# Designing a minibinder for a DUF1934 protein

The target was a DUF1934 domain-containing protein from Amphibacillus.

Target sequence: MRLGKFFVKINLQTEIDDGHDCQQTLVDAKGELIQTERQTVIRFNEVIDQQPDVATMVTIKSDQIAIKRSGGVEMVQQFRPKQITETIYRHQFGSIRMETQTQDFYYRPMTANGSAELKLNYRTKLDGEEERTHKLLLTIKEDNQ

Starting binder sequence: NFKIKFSEKYYERFVKRFRKKFPETIEKLKKEATGGSDDEEELEEAEKEVLKMLFRIFLFALT

Folding the sequences together gives this model.
């Protein structure tokens, strides 16, 4: 495990399954990763066409993960194994209440190979309805340029 | 940098849910996109574009 601050490229892929069909999303971004003994913090911008930029922060601890988005959208999503957590997703066009049930996660910290990886499996309900299953893969590579 | 591998059937279920939850938002955005037109074809095309935009915005919540 390499402690410190790294400039990184990230690839965030999510498969979202509503029980009938699967929808996939992808984000490619540059950002920074700060790795300490207690936690890892990853910061990058997400851009949705024709919307204000979103500042995104992923915090990874041994026992939980948080994803915070601010700017064009506002949300804080917490992932605690074996717990149900609540998130309010806010946009100027509407808000959605989300319940998140974390199944499991796996984090491999930044190593000598210059890569890190997060896998996160969870279920969500939107406004108390319509359960979805998520598989999230965040791959991180040190950016030497 | 947010990209979608589009699924038409997933999108159709999303639209059905969204019309029930935020009908006033859809109507407001249609009026803004058409300048308050009464032309049925223009309103239908505006609604399609509004719903596609809303799909991307709220699918992002699930990412």
């Amino acid at each position: 495990m390499r402690l410190g601050k790294f400039f990184v490229k990230i690839n965030l892929q999510t498969e979202i399954d509503d029980g009938h069909d699967c929808q996939q999303t992808l984000v490619d971004a540059k950002g920074e990763l700060i790795q300490t003994e207690r936690q890892t913090v990853i910061r990058f911008n997400e851009v949705i066409d024709q919307q204000p930029d979103v500042a995104t922060m992923v915090t990874i601890k041994s026992d939980q993960i948080a994803i915070k988005r601010s700017g064009g959208v506002e949300m804080v999503q917490q992932f605690r194994p074996k717990q149900i957590t609540e998130t309010i997703y806010r946009h100027q066009f509407g808000s959605i209440r989300m319940e998140t049930q974390t199944q499991d996660f796996y984090y491999r910290p930044m190593t000598a190979n210059g890569s890190a990886e997060l896998k996160l499996n969870y279920r969500t309900k939107l406004d108390g309805e319509e359960e979805r299953t998520h598989k999230l893969l965040l791959t991180i590579k040190e950016d030497n340029q | 940098n947010f990209k979608i591998k589009f699924s038409e059937k997933y999108y159709e279920r999303f639209v059905k849910r969204f019309r029930k939850k935020f009908p006033e938002t859809i109507e407001k955005l249609k009026k803004e996109a058409t300048g308050g037109s009464d032309d049925e074809e223009e309103l239908e095309e505006a609604e399609k574009e509004v719903l596609k935009m809303l799909f991307r915005i709220f699918l992002f919540a699930l990412t």

All structures and effects on binding described here were computed by a prediction model, not measured in a laboratory.

## The binder's opening strand and its neighbours

The first design changed Asn1 to Lys and Leu59 to Asn, and was predicted to bind worse than the start. At the binder's tip, Asn1 had hydrogen-bonded to the backbone of target Asp28, Asn45 and Val47, whereas lysine held only a backbone link to Asp28. Leu59, in the third helix, had rested against target Gln23 and Thr25, and asparagine left both. Either loss could have mattered, and neither change was kept.

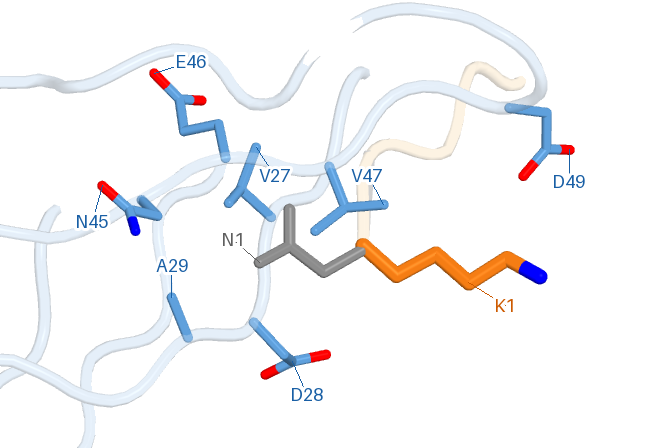
Asn1 to Lys near target Asp28, Asn45 and Val47, with the old side chain gray, the new one orange and target residues blue. Here and below, any dashes link polar atoms that lie close in one sampled model; the text goes by what most predictions agree on, which may be fewer bonds.

Changing Tyr10 to Phe, in the first helix, was expected to enhance affinity, and this became the best design so far. The ring stayed against target Ile16, Asp18, Asp21 and Gln23, but without its hydroxyl it lost a hydrogen bond to Arg132. Meanwhile, binder Phe14 gained contact with target Leu126 and Arg132. Removing the hydroxyl may have let the helix settle more closely, outweighing the lost bond.

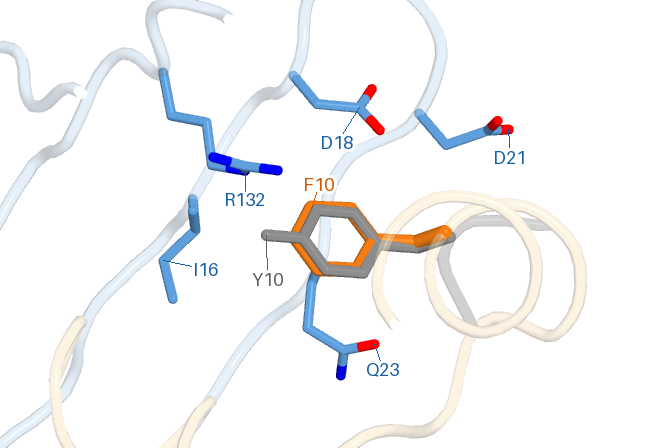
Tyr10 to Phe among target Ile16, Asp18, Asp21, Gln23 and Arg132.

Phe2 to Leu with Phe14 to Leu was predicted to be neutral, so both phenylalanines stayed. In the binder's strand, Leu2 still met target Ile48 and exchanged Thr25 for Val27, but lost the backbone bond to Val47. Leu14 made no lasting contact. New contacts from binder Phe6 to target Gln23 and Thr25 may have compensated.

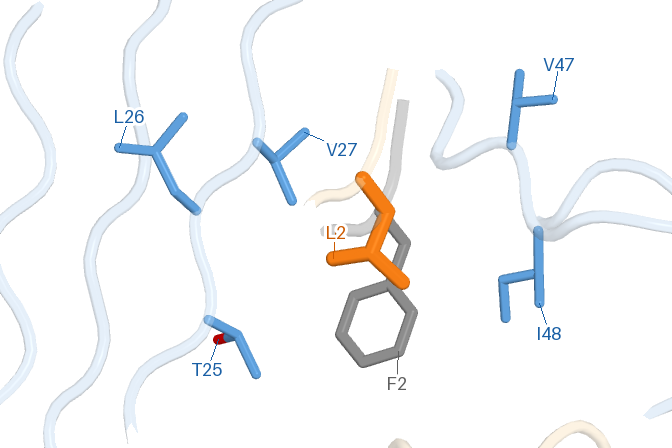
Phe2 to Leu beside target Thr25, Val27, Val47 and Ile48.

Asn1 to Tyr, made alone, came out behind the best design so far in the prediction. Tyrosine lay against target Val47 and made a backbone bond to Asp28, but lacked asparagine's wider hydrogen bonding. Binder Arg56 also lost its salt bridge to target Asp49. The bulky ring may have suited the tip poorly, although the contacts did not single out a cause.

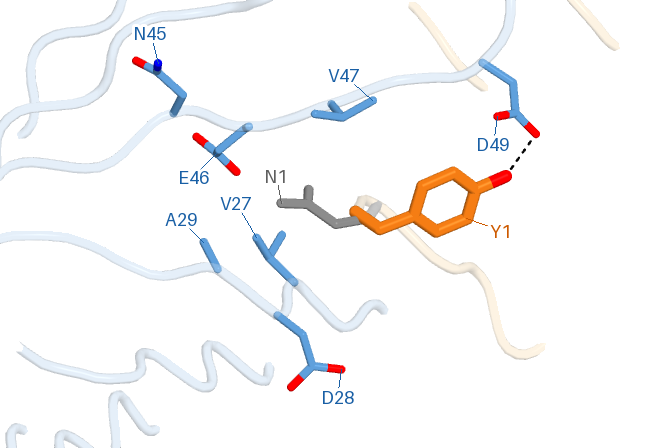
Asn1 to Tyr near target Asp28, Asn45, Val47 and Asp49.

## Polar and nonpolar contacts along the target's strands and loops

A design combining Phe10 to Asn and Thr63 to Asn was predicted to bind worse and was dropped. Asn10 hydrogen-bonded to target Gln23 but gave up the ring's broad contact with Ile16, Asp18 and Asp21. At the binder's C terminus, Asn63 preserved the bonds to target Thr25 and Arg69 and added one to Glu46. The missing ring seemed the likelier cause, though the changes were not tested separately.

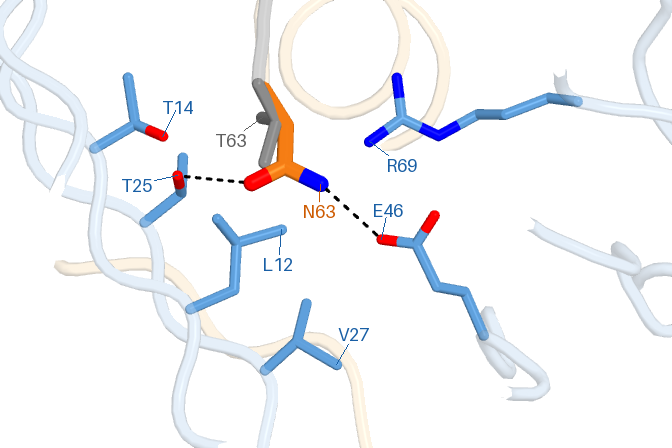
Thr63 to Asn near target Thr25, Glu46 and Arg69.

Lys21 to His together with Leu59 to Asn was expected to reduce affinity sharply. From the first helix, Lys21 had touched target Ile96, hydrogen-bonded to the backbone of Ser95 and formed a salt bridge with Asp127. Histidine, shorter and mostly uncharged, only grazed Asp127. Asn59 again abandoned target Gln23 and Thr25, and binder Phe10 lost Ile16. Weakening separate patches at once probably explained the size of the drop, and the pair was discarded.

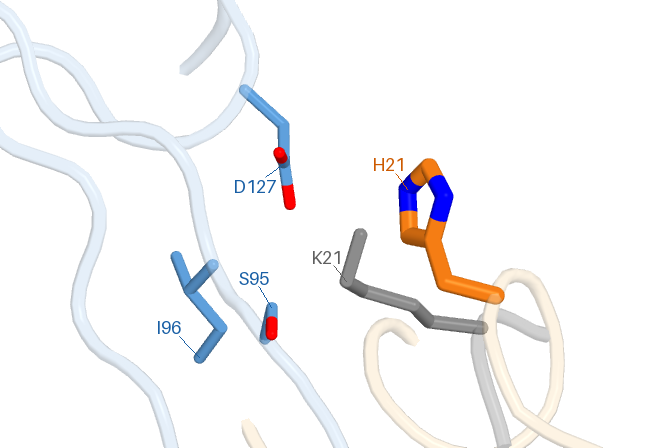
Lys21 to His beside target Ser95, Ile96 and Asp127.

Lys5 to Arg, just after the binder's strand, left predicted binding about the same and was not adopted. Both residues bonded through their backbone to target Gln23 and Gln24, and arginine added a further hydrogen bond to Gln24. The position appeared to work mainly through its backbone. An extra polar bond often gains little, because its partners must give up bonds to water.

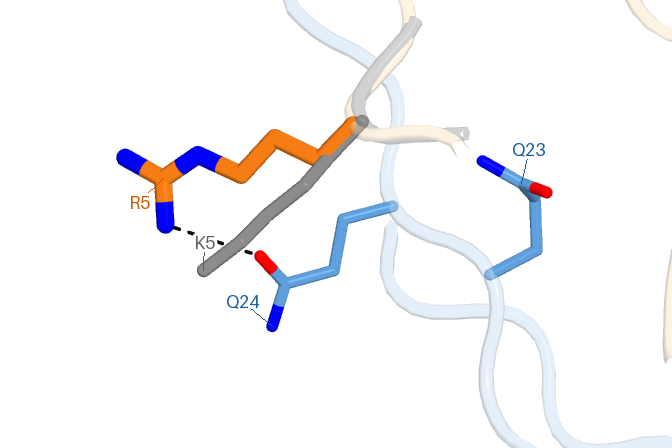
Lys5 to Arg alongside target Gln23 and Gln24.

The pairing of Lys3 to Arg with Leu62 to Met was predicted to be deleterious. Arg3 kept the strand's backbone pairing with target Leu26 and traded its close fit against that residue for a salt bridge to Asp28. Met62, at the end of the third helix, retained target Ile16, Leu126 and His134 and also reached Arg132. However, binder Phe14 lost contact with target Leu126, so methionine may have disturbed the shared patch. Neither change was carried forward.

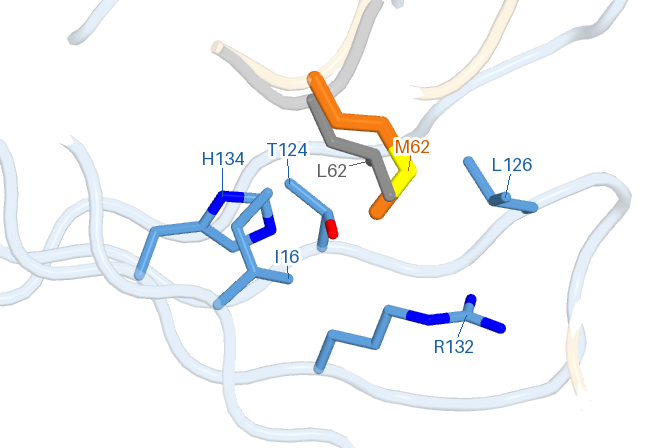
Leu62 to Met among target Ile16, Leu126, Arg132 and His134.

With Arg13 changed to Val, the design came out far behind in the prediction. Arg13 had extended from the first helix to a target loop, forming salt bridges with Asp18 and Asp21 and lying against His20. Valine had neither the charge nor the reach, and merely brushed Glu130. Binder Phe10 and Phe14 lost contacts too, suggesting that the arginine anchored this stretch of helix. It was retained.

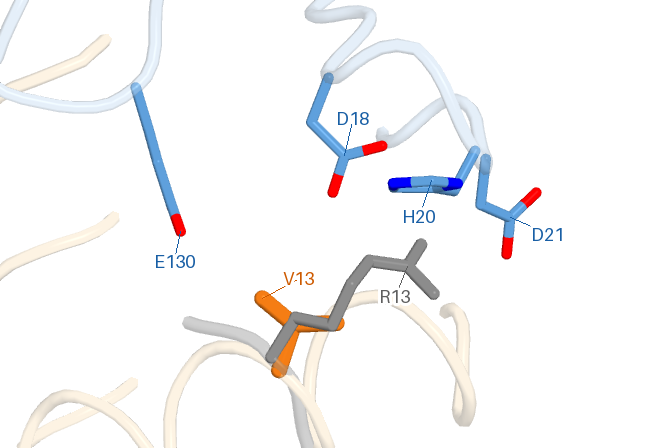
Arg13 to Val near target Asp18, His20, Asp21 and Glu130.

## The third helix and the surfaces around it

Phe18 to Val plus Phe60 to Glu was expected to reduce affinity and was set aside. Binder Phe18 had only skimmed target Ile96, so valine had little direct contact to lose. Phe60, however, had filled a site lined by target Glu46, Ile48, Val54, Arg69, Val73 and Tyr89. Glutamate formed a salt bridge with Arg69 but lost much of the nonpolar contact and placed its charge near the similarly negative Glu46. That mismatch was the more plausible cause.

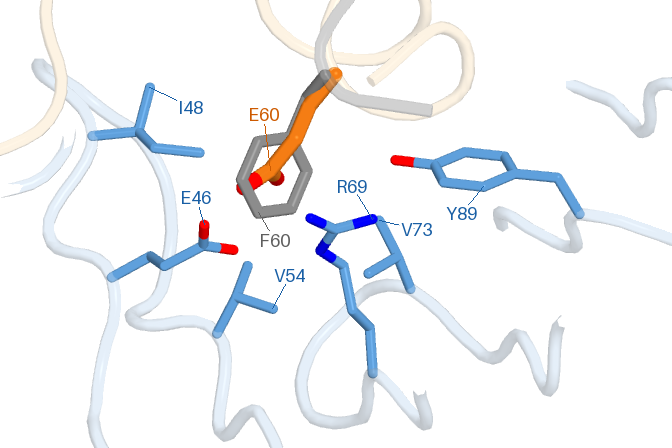
Phe60 to Glu among target Glu46, Ile48, Val54, Arg69, Val73 and Tyr89.

The single change of Leu62 to Ile was predicted to bind worse than the best design so far. Isoleucine preserved the contacts with target Ile16, Leu126 and His134 and added Met98, while binder Phe60 lost target Tyr89. Isoleucine branches closer to the backbone than leucine and may have shifted the helix end. Equal size and hydrophobicity did not make the two interchangeable.

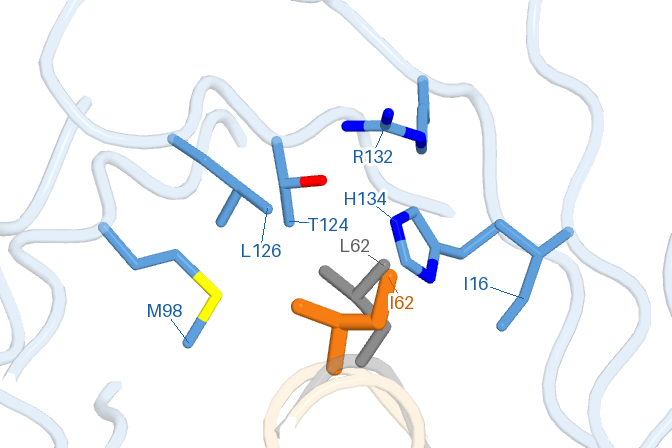
Leu62 to Ile among target Ile16, Met98, Leu126 and His134.

Lys9 to Arg with Leu62 to Met came out behind in the prediction, leaving the best design so far unchanged. In the first helix, either residue at position 9 only grazed target Asp21. Met62 kept leucine's contacts and added a backbone bond to target Tyr122, but binder Phe60 again lost Tyr89. Methionine was never tested alone, yet every replacement at position 62 accompanied a predicted loss, suggesting that leucine's shape mattered.

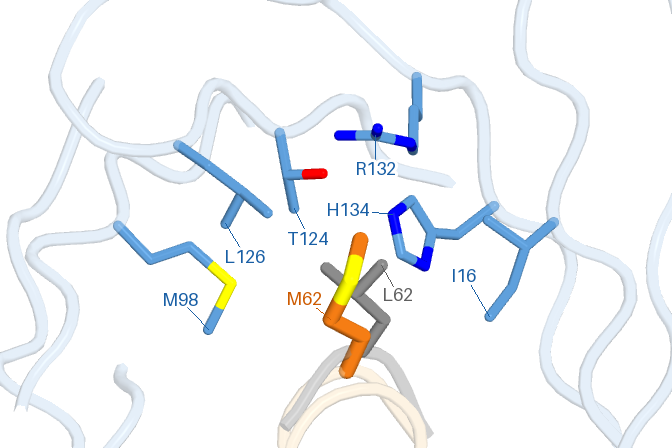
Leu62 to Met near target Ile16, Met98, Thr124, Leu126 and His134.

Ser7 to Val combined with Phe55 to Tyr was predicted to bind better, and both entered the best design so far. In the loop before the first helix, Val7 kept the backbone bond to target Gln23 and added close contact with Asp21 and Gln23. In the third helix, Phe55 had scarcely reached Gln23, whereas tyrosine hydrogen-bonded to it. Binder Ile4 also moved against Gln23. Enclosing this target residue more fully probably helped, although neither change could be credited alone.

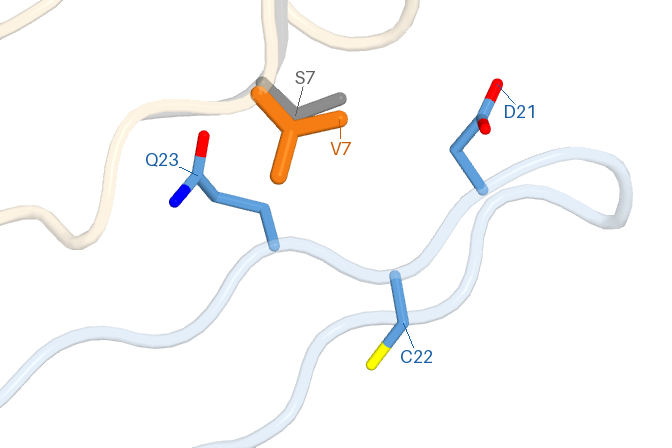
Ser7 to Val beside target Asp21, Cys22 and Gln23.

Ile57 to Thr, made on this updated binder, was predicted to be deleterious, so isoleucine stayed. It had nestled against target Gln51, His91 and Phe93, with a backbone bond to Tyr89. Threonine kept His91 and hydrogen-bonded to Gln51, but lost Phe93 and Tyr89. A small polar side chain seemed a poor match for this largely aromatic surface.

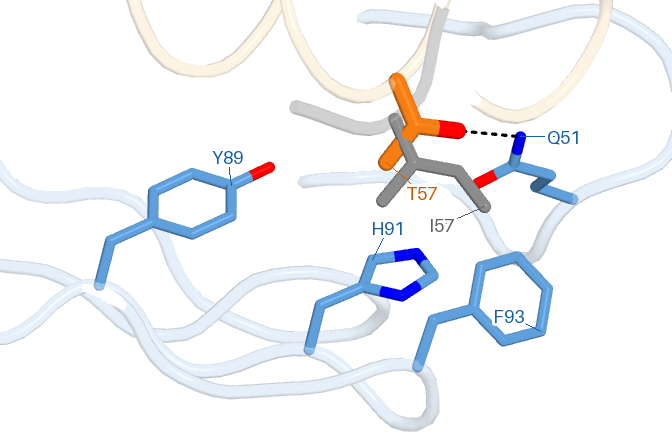
Ile57 to Thr among target Gln51, Tyr89, His91 and Phe93.

## The strand edge and the patch around target Ile96

Asn1 to Gln with Lys5 to Phe was predicted to be neutral and was not kept. Gln1 lost asparagine's hydrogen bonds and only skimmed the target. Phe5 preserved the backbone bonds to target Gln23 and Gln24 while spreading onto Thr25 and Leu26. A gain may have offset a loss. Alternatively, asparagine's bonds were dispensable, and the earlier result with Tyr1 had another cause.

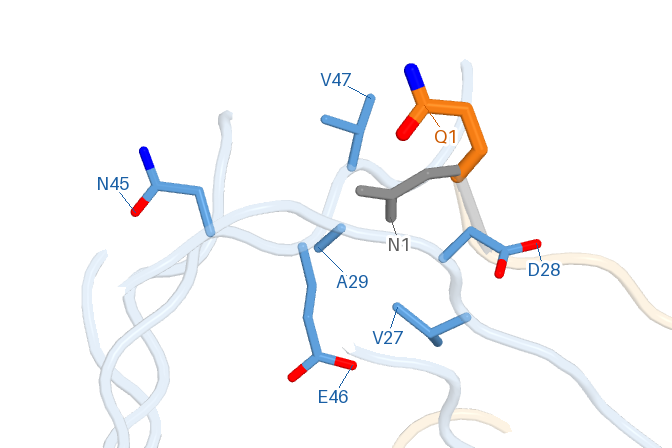
Asn1 to Gln near target Val27, Asp28, Asn45 and Val47.

The design with Leu29 to Met and Phe58 to Ala was expected to reduce affinity and was dropped. In the second helix, Met29 touched target Phe93 just as leucine had. Phe58 had covered target Tyr89, Gly94 and Ile96, whereas alanine hardly reached Tyr89. Binder Met53 and Phe60 also lost contact with target Phe93 and Tyr89, respectively. The space left by the ring was the likelier problem.

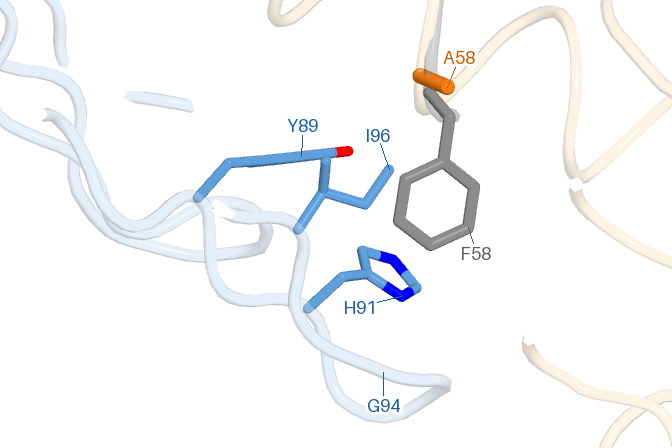
Phe58 to Ala near target Tyr89, His91, Gly94 and Ile96.

Lys5 to Phe with Arg17 to Tyr came out level with the best design so far in the prediction, and neither was adopted. Phe5 again extended onto target Thr25 and Leu26. In the first helix, Arg17 had formed salt bridges with target Asp127 and Glu130, but sat near the similarly positive Arg132. Tyrosine lay against Ile96 and Leu126 and hydrogen-bonded to Asp127. Nonpolar contact and relief from repulsion may have balanced the lost salt bridges.

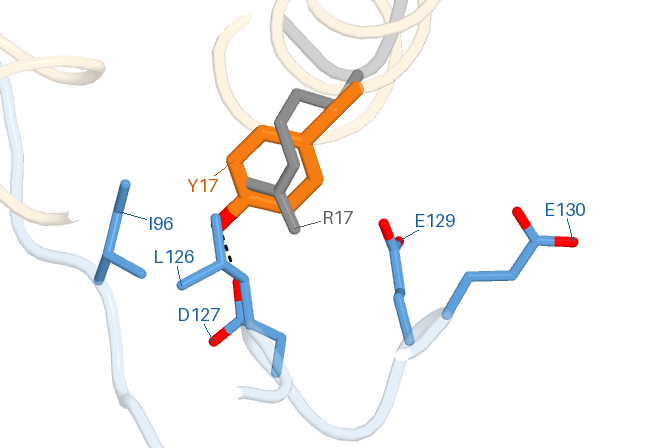
Arg17 to Tyr near target Ile96, Leu126, Asp127 and Glu130.

## What the target wants from a binder

The best design overall carried Ser7 to Val, Tyr10 to Phe and Phe55 to Tyr. It was predicted to bind far better than the start, with a confidently modelled interface.

Final binder sequence: NFKIKFVEKFYERFVKRFRKKFPETIEKLKKEATGGSDDEEELEEAEKEVLKMLYRIFLFALT

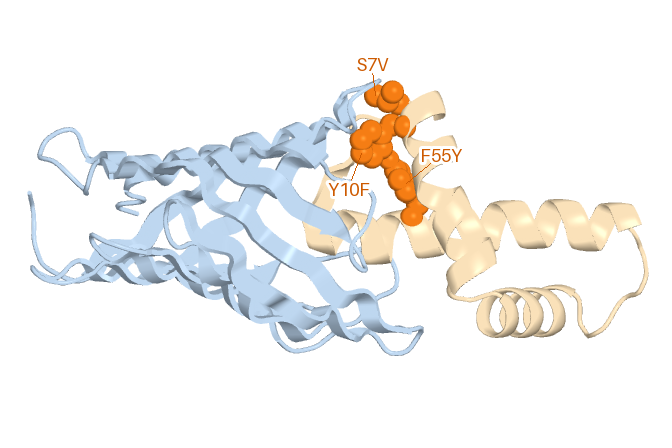
The final complex, with the target pale blue, the binder pale orange and side chains that differ from the start shown as orange spheres.

The predictions favored a binder that paired its opening strand with the target's backbone and covered the adjacent surface with nonpolar side chains. The clearest preferences, each from a single change, were for Phe10 against target Ile16 and Gln23, Arg13 reaching Asp18 and Asp21, Ile57 against His91 and Phe93, and Leu62 beside Ile16, Leu126 and His134.

Paired changes supported, less directly, aromatic rings at binder positions 58 and 60, leucine at 59, lysine at 21 facing target Asp127, and Val7 with Tyr55 around target Gln23. Binder positions 2, 5, 14 and 17 appeared more tolerant, while asparagine remained a safe choice at position 1.

The predictions argued against removing the long positive side chain at binder position 13, putting tyrosine at position 1, reshaping Leu62, or replacing well-fitted hydrophobic residues with small or polar ones. A new hydrogen bond or salt bridge generally did not make up for lost nonpolar contact.